Fitting a minibinder to a restriction endonuclease subunit S

A tryptophan sits on a loop at the edge of our site, next to a cluster of other aromatic side chains and a long helix that mixes hydrophobic and charged residues. The protein is restriction endonuclease subunit S from Campylobacter jejuni, possibly just one domain of it, and our binder is a 69-residue minibinder. Every structure and outcome here is a model's prediction, and none has been measured at the bench.

Here is the target: MKNFKDSGIEWLGEIPQHWEVVKIKFLAIFYTGDSIKDSEKHKYCFLNNSIPYISTKDIDINTNVIDYNNGMFIEKNDANFKRAYTNSILLCLEGANAGKKIAFLDKEVCFVNKLCCISSKTKKLNSKFLFYFLQSVFFKNVFIANIKGLIGGITTDQLGNFYMLFPPLKEQEQIANFLDEKCKKIDLLIEKTEKQIKLIKEYKTTLINQAVCGRINN

And here is the starting binder: SSVSFSGFTEKQILFFIKNYLGFKFAIDMVSGDKRETANKFIDEYKDKFKDNPEAFESFKSLVYSIVEN

The predicted pose of the binder on its target:
Amino acid sequence: MKNFKDSGIEWLGEIPQHWEVVKIKFLAIFYTGDSIKDSEKHKYCFLNNSIPYISTKDIDINTNVIDYNNGMFIEKNDANFKRAYTNSILLCLEGANAGKKIAFLDKEVCFVNKLCCISSKTKKLNSKFLFYFLQSVFFKNVFIANIKGLIGGITTDQLGNFYMLFPPLKEQEQIANFLDEKCKKIDLLIEKTEKQIKLIKEYKTTLINQAVCGRINN
Amino acid sequence: SSVSFSGFTEKQILFFIKNYLGFKFAIDMVSGDKRETANKFIDEYKDKFKDNPEAFESFKSLVYSIVEN
């Protein structure tokens, strides 16, 4: 029978006895990206063998999917643009989407300064577990409580001082794999429903066209 | 009824489930009884559907389908 303990954090509640609560800065690294002036955006289009440049608009708030083919790319040798690598996380830290837009990286990207790259700095922290933790009510409540100024955001120093749950790696993997499987299943069900609606709309259009042309029994 | 042919209603329920599939829910599913965890989740959010019993039945059915073995 598993024992639980008070985490010492009111909004976090009880956690399993063998779990730890650790500041994120001890387990992960953080850095924000680089802006591109509107007048200079034309320089970054259609580059062959180039790295995608991700802005907040390229992350879907509902699916957390990144559009890597948005038309903005950085040359591999451009030292002015920071890189985020596969298995890193992009989290929006400022503006209307602060704490709301998040994505898990499948490939190397450059990214806008409103996004923060977050990556594990230890083999004891699973990257997908971190990704799902940053979407949790635990994390979101702390994020919202710490938003400052009219632009609505937090700094990387504030982010690093937030606490996270730190279970043994095996349990991290079990939780992450469960959420991966179930979120994928939900996304497939949503896609199936959208296809069914499209087919119904196309059938309705066909019936209307047939009636207008006088091809349905008058 | 609008629920029976409302693909967007099922889509809304699925987005609701995805948005509220929480870290705590995953902990309980991994470490505990799947059916009991599903029942607690359904009970926690039943008031969101109090004015639409057809949507609530769809919600329950989808939750059980998603958490099945």
């Amino acid at each position: 029978m598993k024992n639980f303990k008070d985490s010492g954090i009111e909004w976090l509640g009880e956690i399993p006895q063998h779990w730890e609560v650790v500041k994120i800065k001890f387990l992960a690294i953080f850095y924000t990206g680089d802006s591109i002036k509107d007048s200079e955006k034309h320089k970054y289009c259609f580059l062959n063998n180039s790295i995608p440049y991700i802005s907040t608009k390229d992350i879907d708030i509902n699916t957390n999917v990144i559009d890597y083919n948005n038309g903005m790319f950085i040359e591999k040798n451009d030292a002015n643009f920071k890189r985020a690598y596969t298995n890193s996380i992009l989290l929006c830290l400022e503006g209307a989407n602060a704490g709301k837009k998040i994505a898990f990286l499948d490939k190397e990207v450059c990214f806008v300064n409103k996004l923060c790259c977050i990556s594990s700095k230890t083999k004891k922290l699973n990257s997908k577990f971190l990704f799902y933790f940053l979407q949790s009510v635990f994390f979101k409540n702390v994020f919202i409580a710490n938003i400052k100024g009219l632009i609505g955001g937090i700094t990387t120093d504030q982010l690093g001082n937030f606490y996270m749950l730190f279970p043994p790696l095996k349990e991290q993997e079990q939780i992450a794999n469960f959420l991966d499987e179930k979120c994928k299943k939900i996304d497939l069900l949503i896609e199936k429903t959208e296809k069914q609606i499209k087919l119904i709309k196309e059938y309705k259009t066909t019936l209307i066209n047939q009636a207008v042309c006088g091809r349905i029994n008058n | 009824s609008s629920v029976s042919f409302s693909g967007f209603t099922e889509k809304q329920i699925l987005f609701f489930i995805k948005n509220y599939l929480g870290f705590k829910f995953a902990i309980d599913m991994v470490s505990g009884d799947k059916r009991e965890t599903a029942n607690k989740f359904i009970d926690e959010y039943k008031d969101k559907f109090k004015d639409n019993p057809e949507a609530f039945e769809s919600f329950k059915s989808l939750v059980y389908s998603i958490v099945e073995n």

The binder's first helix lays L14 against target I186, L189 and I190, while its K11 and K18 form salt bridges with target E194 and D187. From the second helix, F23 reaches into the aromatic cluster and I27 meets that tryptophan, W19. We try one replacement at a time, comparing each variant with the best design so far, which we call the baseline.

We begin with E68R, and computed binding goes down. Binder E68, in the tail, has no consistent contact with the target, and with arginine there the model cannot place the binder reliably. Reversing the charge near target K185 may create repulsion, but the contacts do not establish a cause.

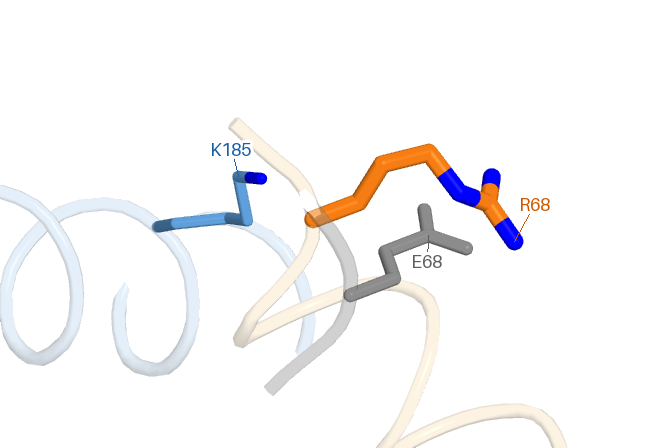
E68R near target K185, with the old side chain in gray, the new one in orange and the target's residue in blue. In every panel, a dashed line is a polar contact in that particular model; a bond that most other predictions lack is treated as absent in the text.

E10N ranks lower than the baseline. The glutamate, on the binder's first helix, only grazes target T193, and the asparagine variant has no dependable placement. Asparagine is shorter, uncharged and less at home in a helix, any of which might matter more than that faint contact.

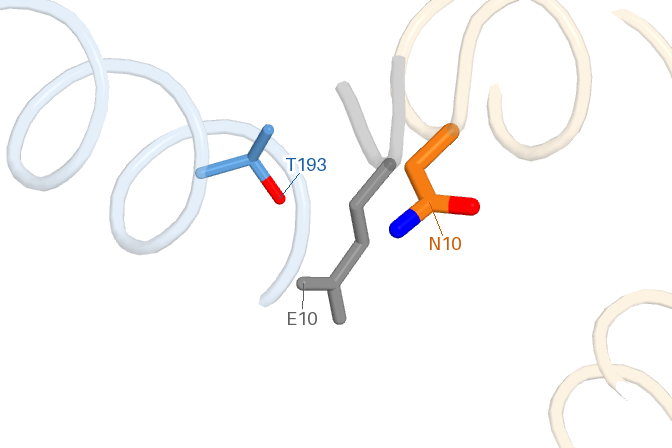
E10N beside target T193.

K18N is predicted to impair binding. Lysine does two jobs here: its hydrocarbon stem rests on target I186, and its charged tip pairs with D187. Asparagine has neither the reach nor the charge, which plausibly explains why the binder's position becomes uncertain.

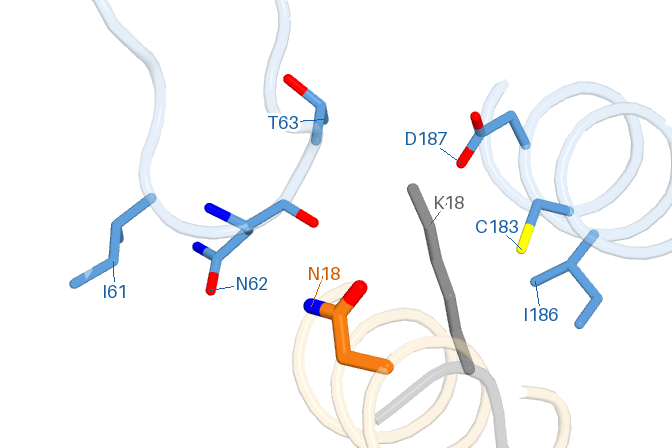
K18N laid onto the earlier design's pose, with target residues including C183, I186 and D187.

With F23W, computed binding falls. This phenylalanine nestles among target F129, Y132, F133, S136, F138, L165 and I175, a largely hydrophobic pocket. The tryptophan variant yields no trustworthy arrangement, so my inference is that the pocket suits a single ring and has little room for a double one.

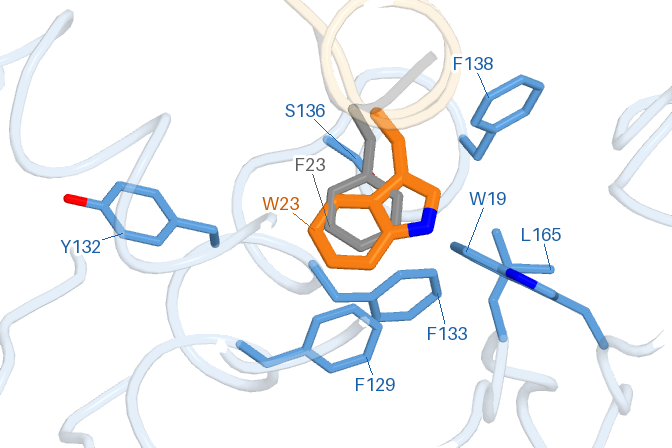
F23W among target residues including F129, Y132, F133 and L165.

K18Q is predicted to diminish binding. Glutamine is longer than asparagine, yet it too leaves the model unsure where the binder sits. Neither amide can make lysine's salt bridge to target D187, which suggests that the positive charge matters here.

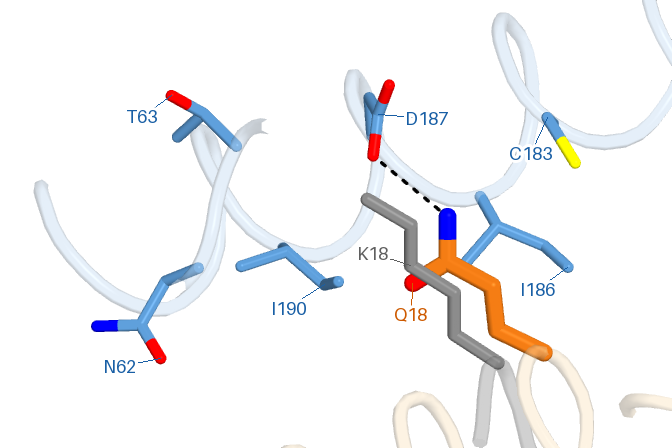
K18Q with target residues including C183, I186, D187 and I190.

I66Q ranks below the baseline. On the binder's fourth helix, isoleucine leans against target K182 and I186, and its backbone hydrogen-bonds to K182. With glutamine the docking is unresolved. A polar amide is probably a poor partner for an isoleucine and the greasy stem of a lysine. Our baseline remains the starting design.

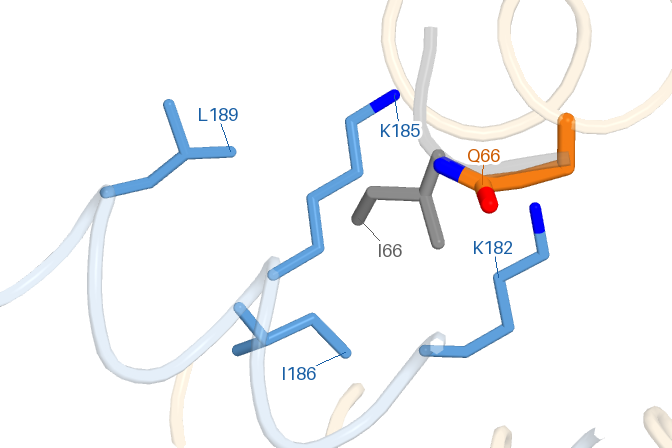
I66Q laid onto the earlier design's pose, near target K182, K185, I186 and L189.

F25H is predicted to boost binding greatly. The phenylalanine, on the binder's second helix, lies against target F178, whereas histidine makes no lasting contact with the target. The contacts therefore do not explain the gain. Perhaps a more polar side chain suits this position and helps the helix settle. We carry F25H forward as the new baseline.

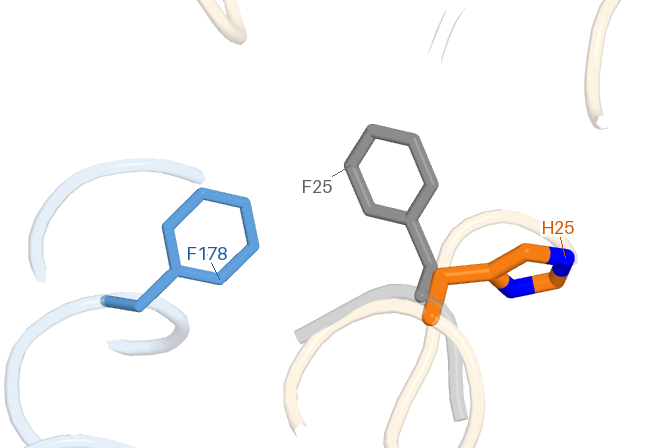
F25H near target F178.

L21I sends computed binding sharply down. In the loop between the binder's first two helices, leucine contacts target K182 and hydrogen-bonds to it through the backbone. The isoleucine variant cannot be positioned with any certainty. These side chains are isomers, but isoleucine branches right next to the backbone, which may disturb the shape of the turn.

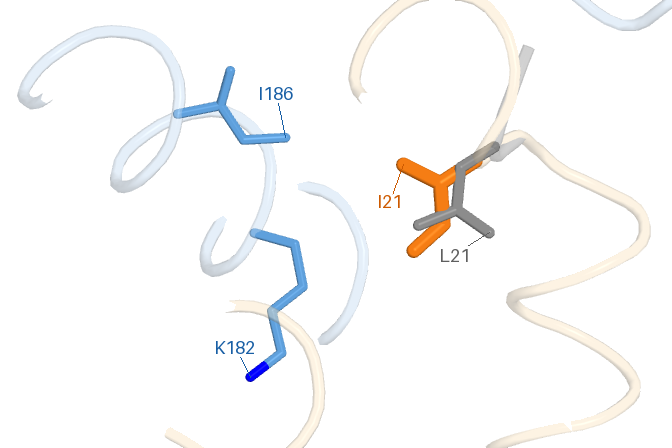
L21I beside target K182 and I186.

For S31F, computed binding goes up. The serine, on the second helix, merely brushes target F4. Phenylalanine reaches W19, E171, Q174 and I175, and covering that tryptophan and isoleucine with a hydrophobic ring is a likely source of the gain. Elsewhere, binder I27 picks up target I175 as V30 lets go of it, and binder V67 meets F178. The baseline now carries F25H+S31F.

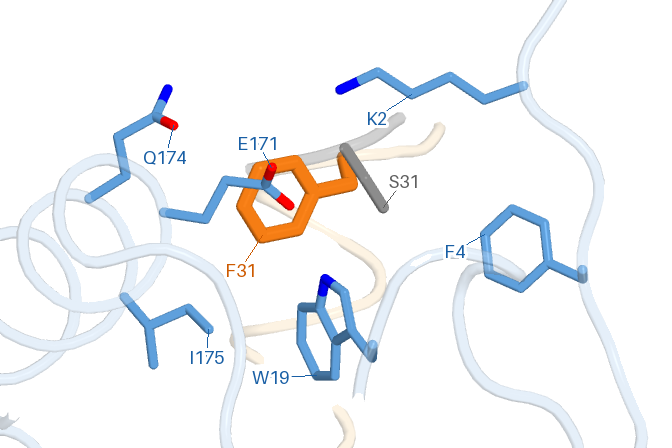
S31F with target residues including W19, E171, Q174 and I175.

G22L ranks far lower. This loop glycine scarcely reaches target L179, while leucine engages Y132, Q135 and L179, and the backbones of binder I66 and V67 gain hydrogen bonds to K182. But the first helix pays: E10 loses its hydrogen bond to target T193, I17 leaves I186, and K18 loses its backbone bond to K182. The turn may need glycine's flexibility or small size, so added local contact can come at the expense of the wider fit.

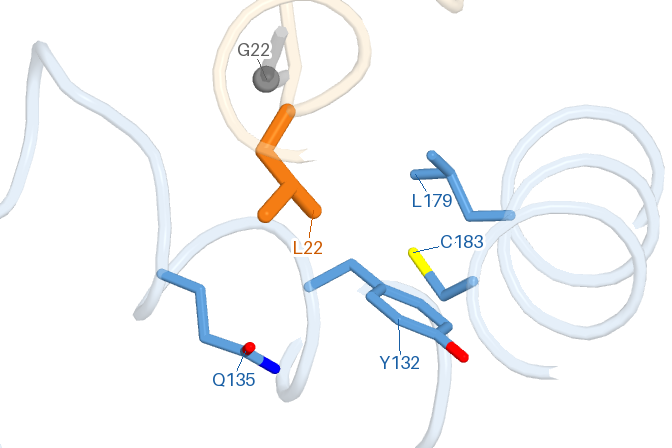
G22L among target Y132, Q135, L179 and C183.

E68L leaves computed binding essentially unchanged. In the current baseline, E68 hydrogen-bonds through its backbone to target K185. Leucine keeps no regular contact, but binder N69 takes over that bond, while L21 loses its side-chain contact with K182. The tail seems able to adjust to a neutral residue, though arginine was tested on a different baseline. We keep the glutamate.

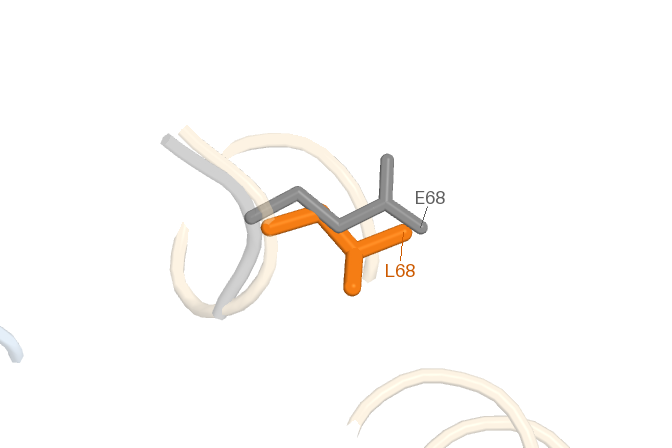
E68L, with no target residue close enough to be drawn.

H25I is predicted to impair binding severely. Neither side chain holds a contact with the target, yet the interface shifts. The same E10, I17 and K18 contacts disappear as with G22L, while binder K11 gains contact with target E194, and S65 and I66 gain backbone bonds to K185 and K182. Histidine has now outranked both phenylalanine and isoleucine, which hints at an indirect preference for polarity here.

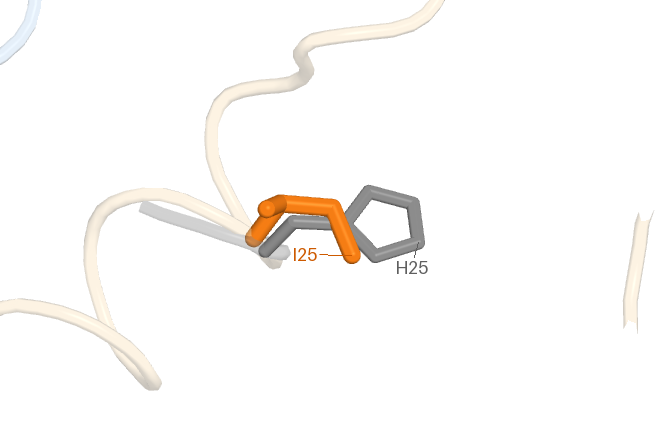
H25I, with no target residue near enough to show.

V63I ranks about level with the baseline. On the fourth helix, neither valine nor isoleucine engages the target consistently. Contacts lapse elsewhere, from binder E10 to target T193, F15 to N62 and L21 to K182, at no clear cost. The extra methylene appears tolerated, and valine stays.

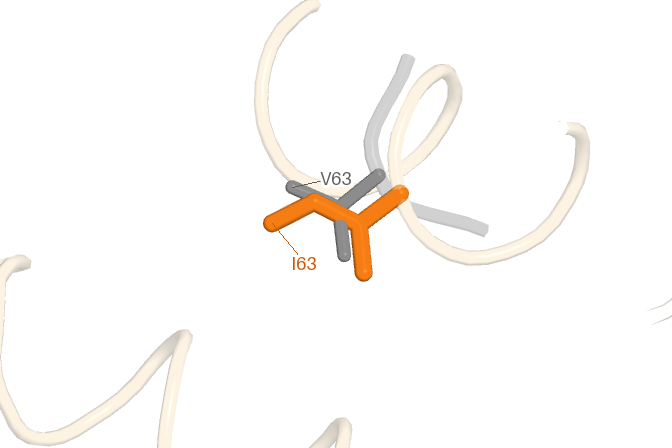
V63I, with no target residue within drawing range.

S65D makes no appreciable difference to computed binding. Serine just skims target K185, and aspartate forms a salt bridge with it, while binder F15 loses touch with N62. A surface ion pair often earns little, because both charges are already well served by water. The baseline keeps its serine.

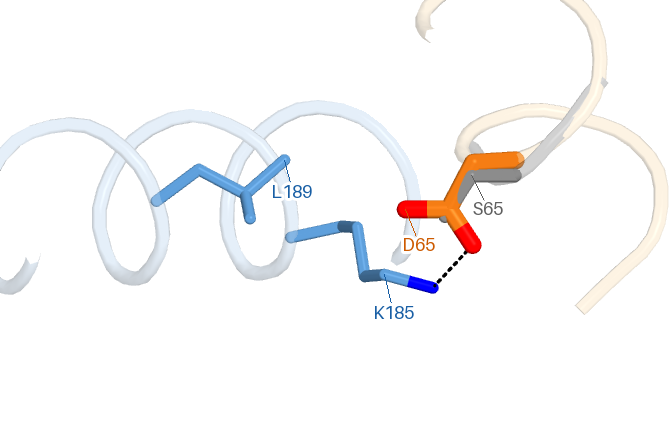
S65D next to target K185 and L189.

With F15K, computed binding holds roughly steady. Phenylalanine on the first helix rests against target N62 and I190, whereas lysine makes only glancing contact with I190, and binder I27 slips off I175. The ring apparently contributes less than its contacts suggest, but nothing is gained, so it stays.

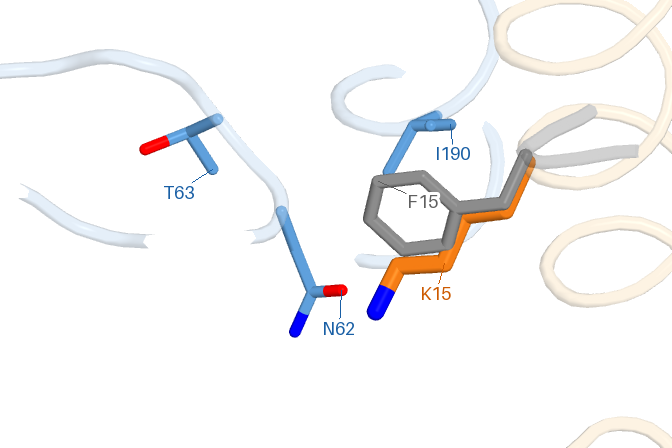
F15K near target N62, T63 and I190.

The best design overall is F25H+S31F. It ranks far above the start, and its predicted interface is a confident one.

Here is its sequence: SSVSFSGFTEKQILFFIKNYLGFKHAIDMVFGDKRETANKFIDEYKDKFKDNPEAFESFKSLVYSIVEN

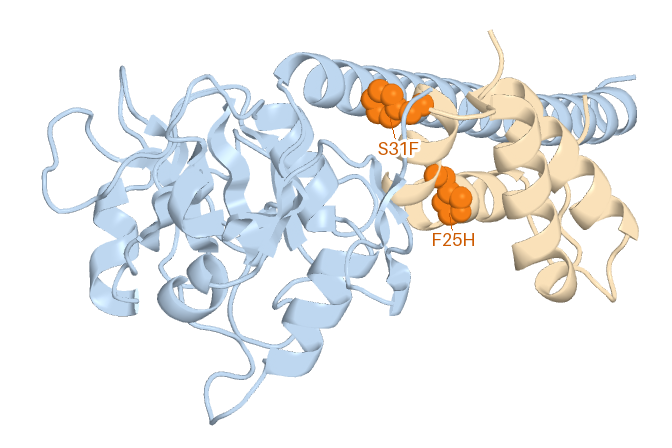
The whole final complex, with the target in pale blue, the binder in pale orange and the side chains that differ from the start as orange spheres.

So what does this target want? The predictions favor phenylalanine at binder position 23, in the pocket around target F129, Y132 and F133, and another at 31, against W19 and I175. They favor a long, positive side chain at 18, facing D187, and a hydrophobic one at 66, facing K182 and I186. Binder K11, L14, A26, I27, M29 and V30 also line the modelled interface, although no variant tests them.

The predictions also reward residues that seem to support the fit: leucine at 21 and glycine at 22 in the turn, glutamate at 10 and histidine at 25. Positions 15, 63 and 65 tolerate the replacements tried, as does 68 with leucine. What they advise against is a larger ring at 23, neutral amides at 10, 18 or 66, early branching at 21, bulk at 22, the hydrophobic side chains tried at 25, and arginine at 68.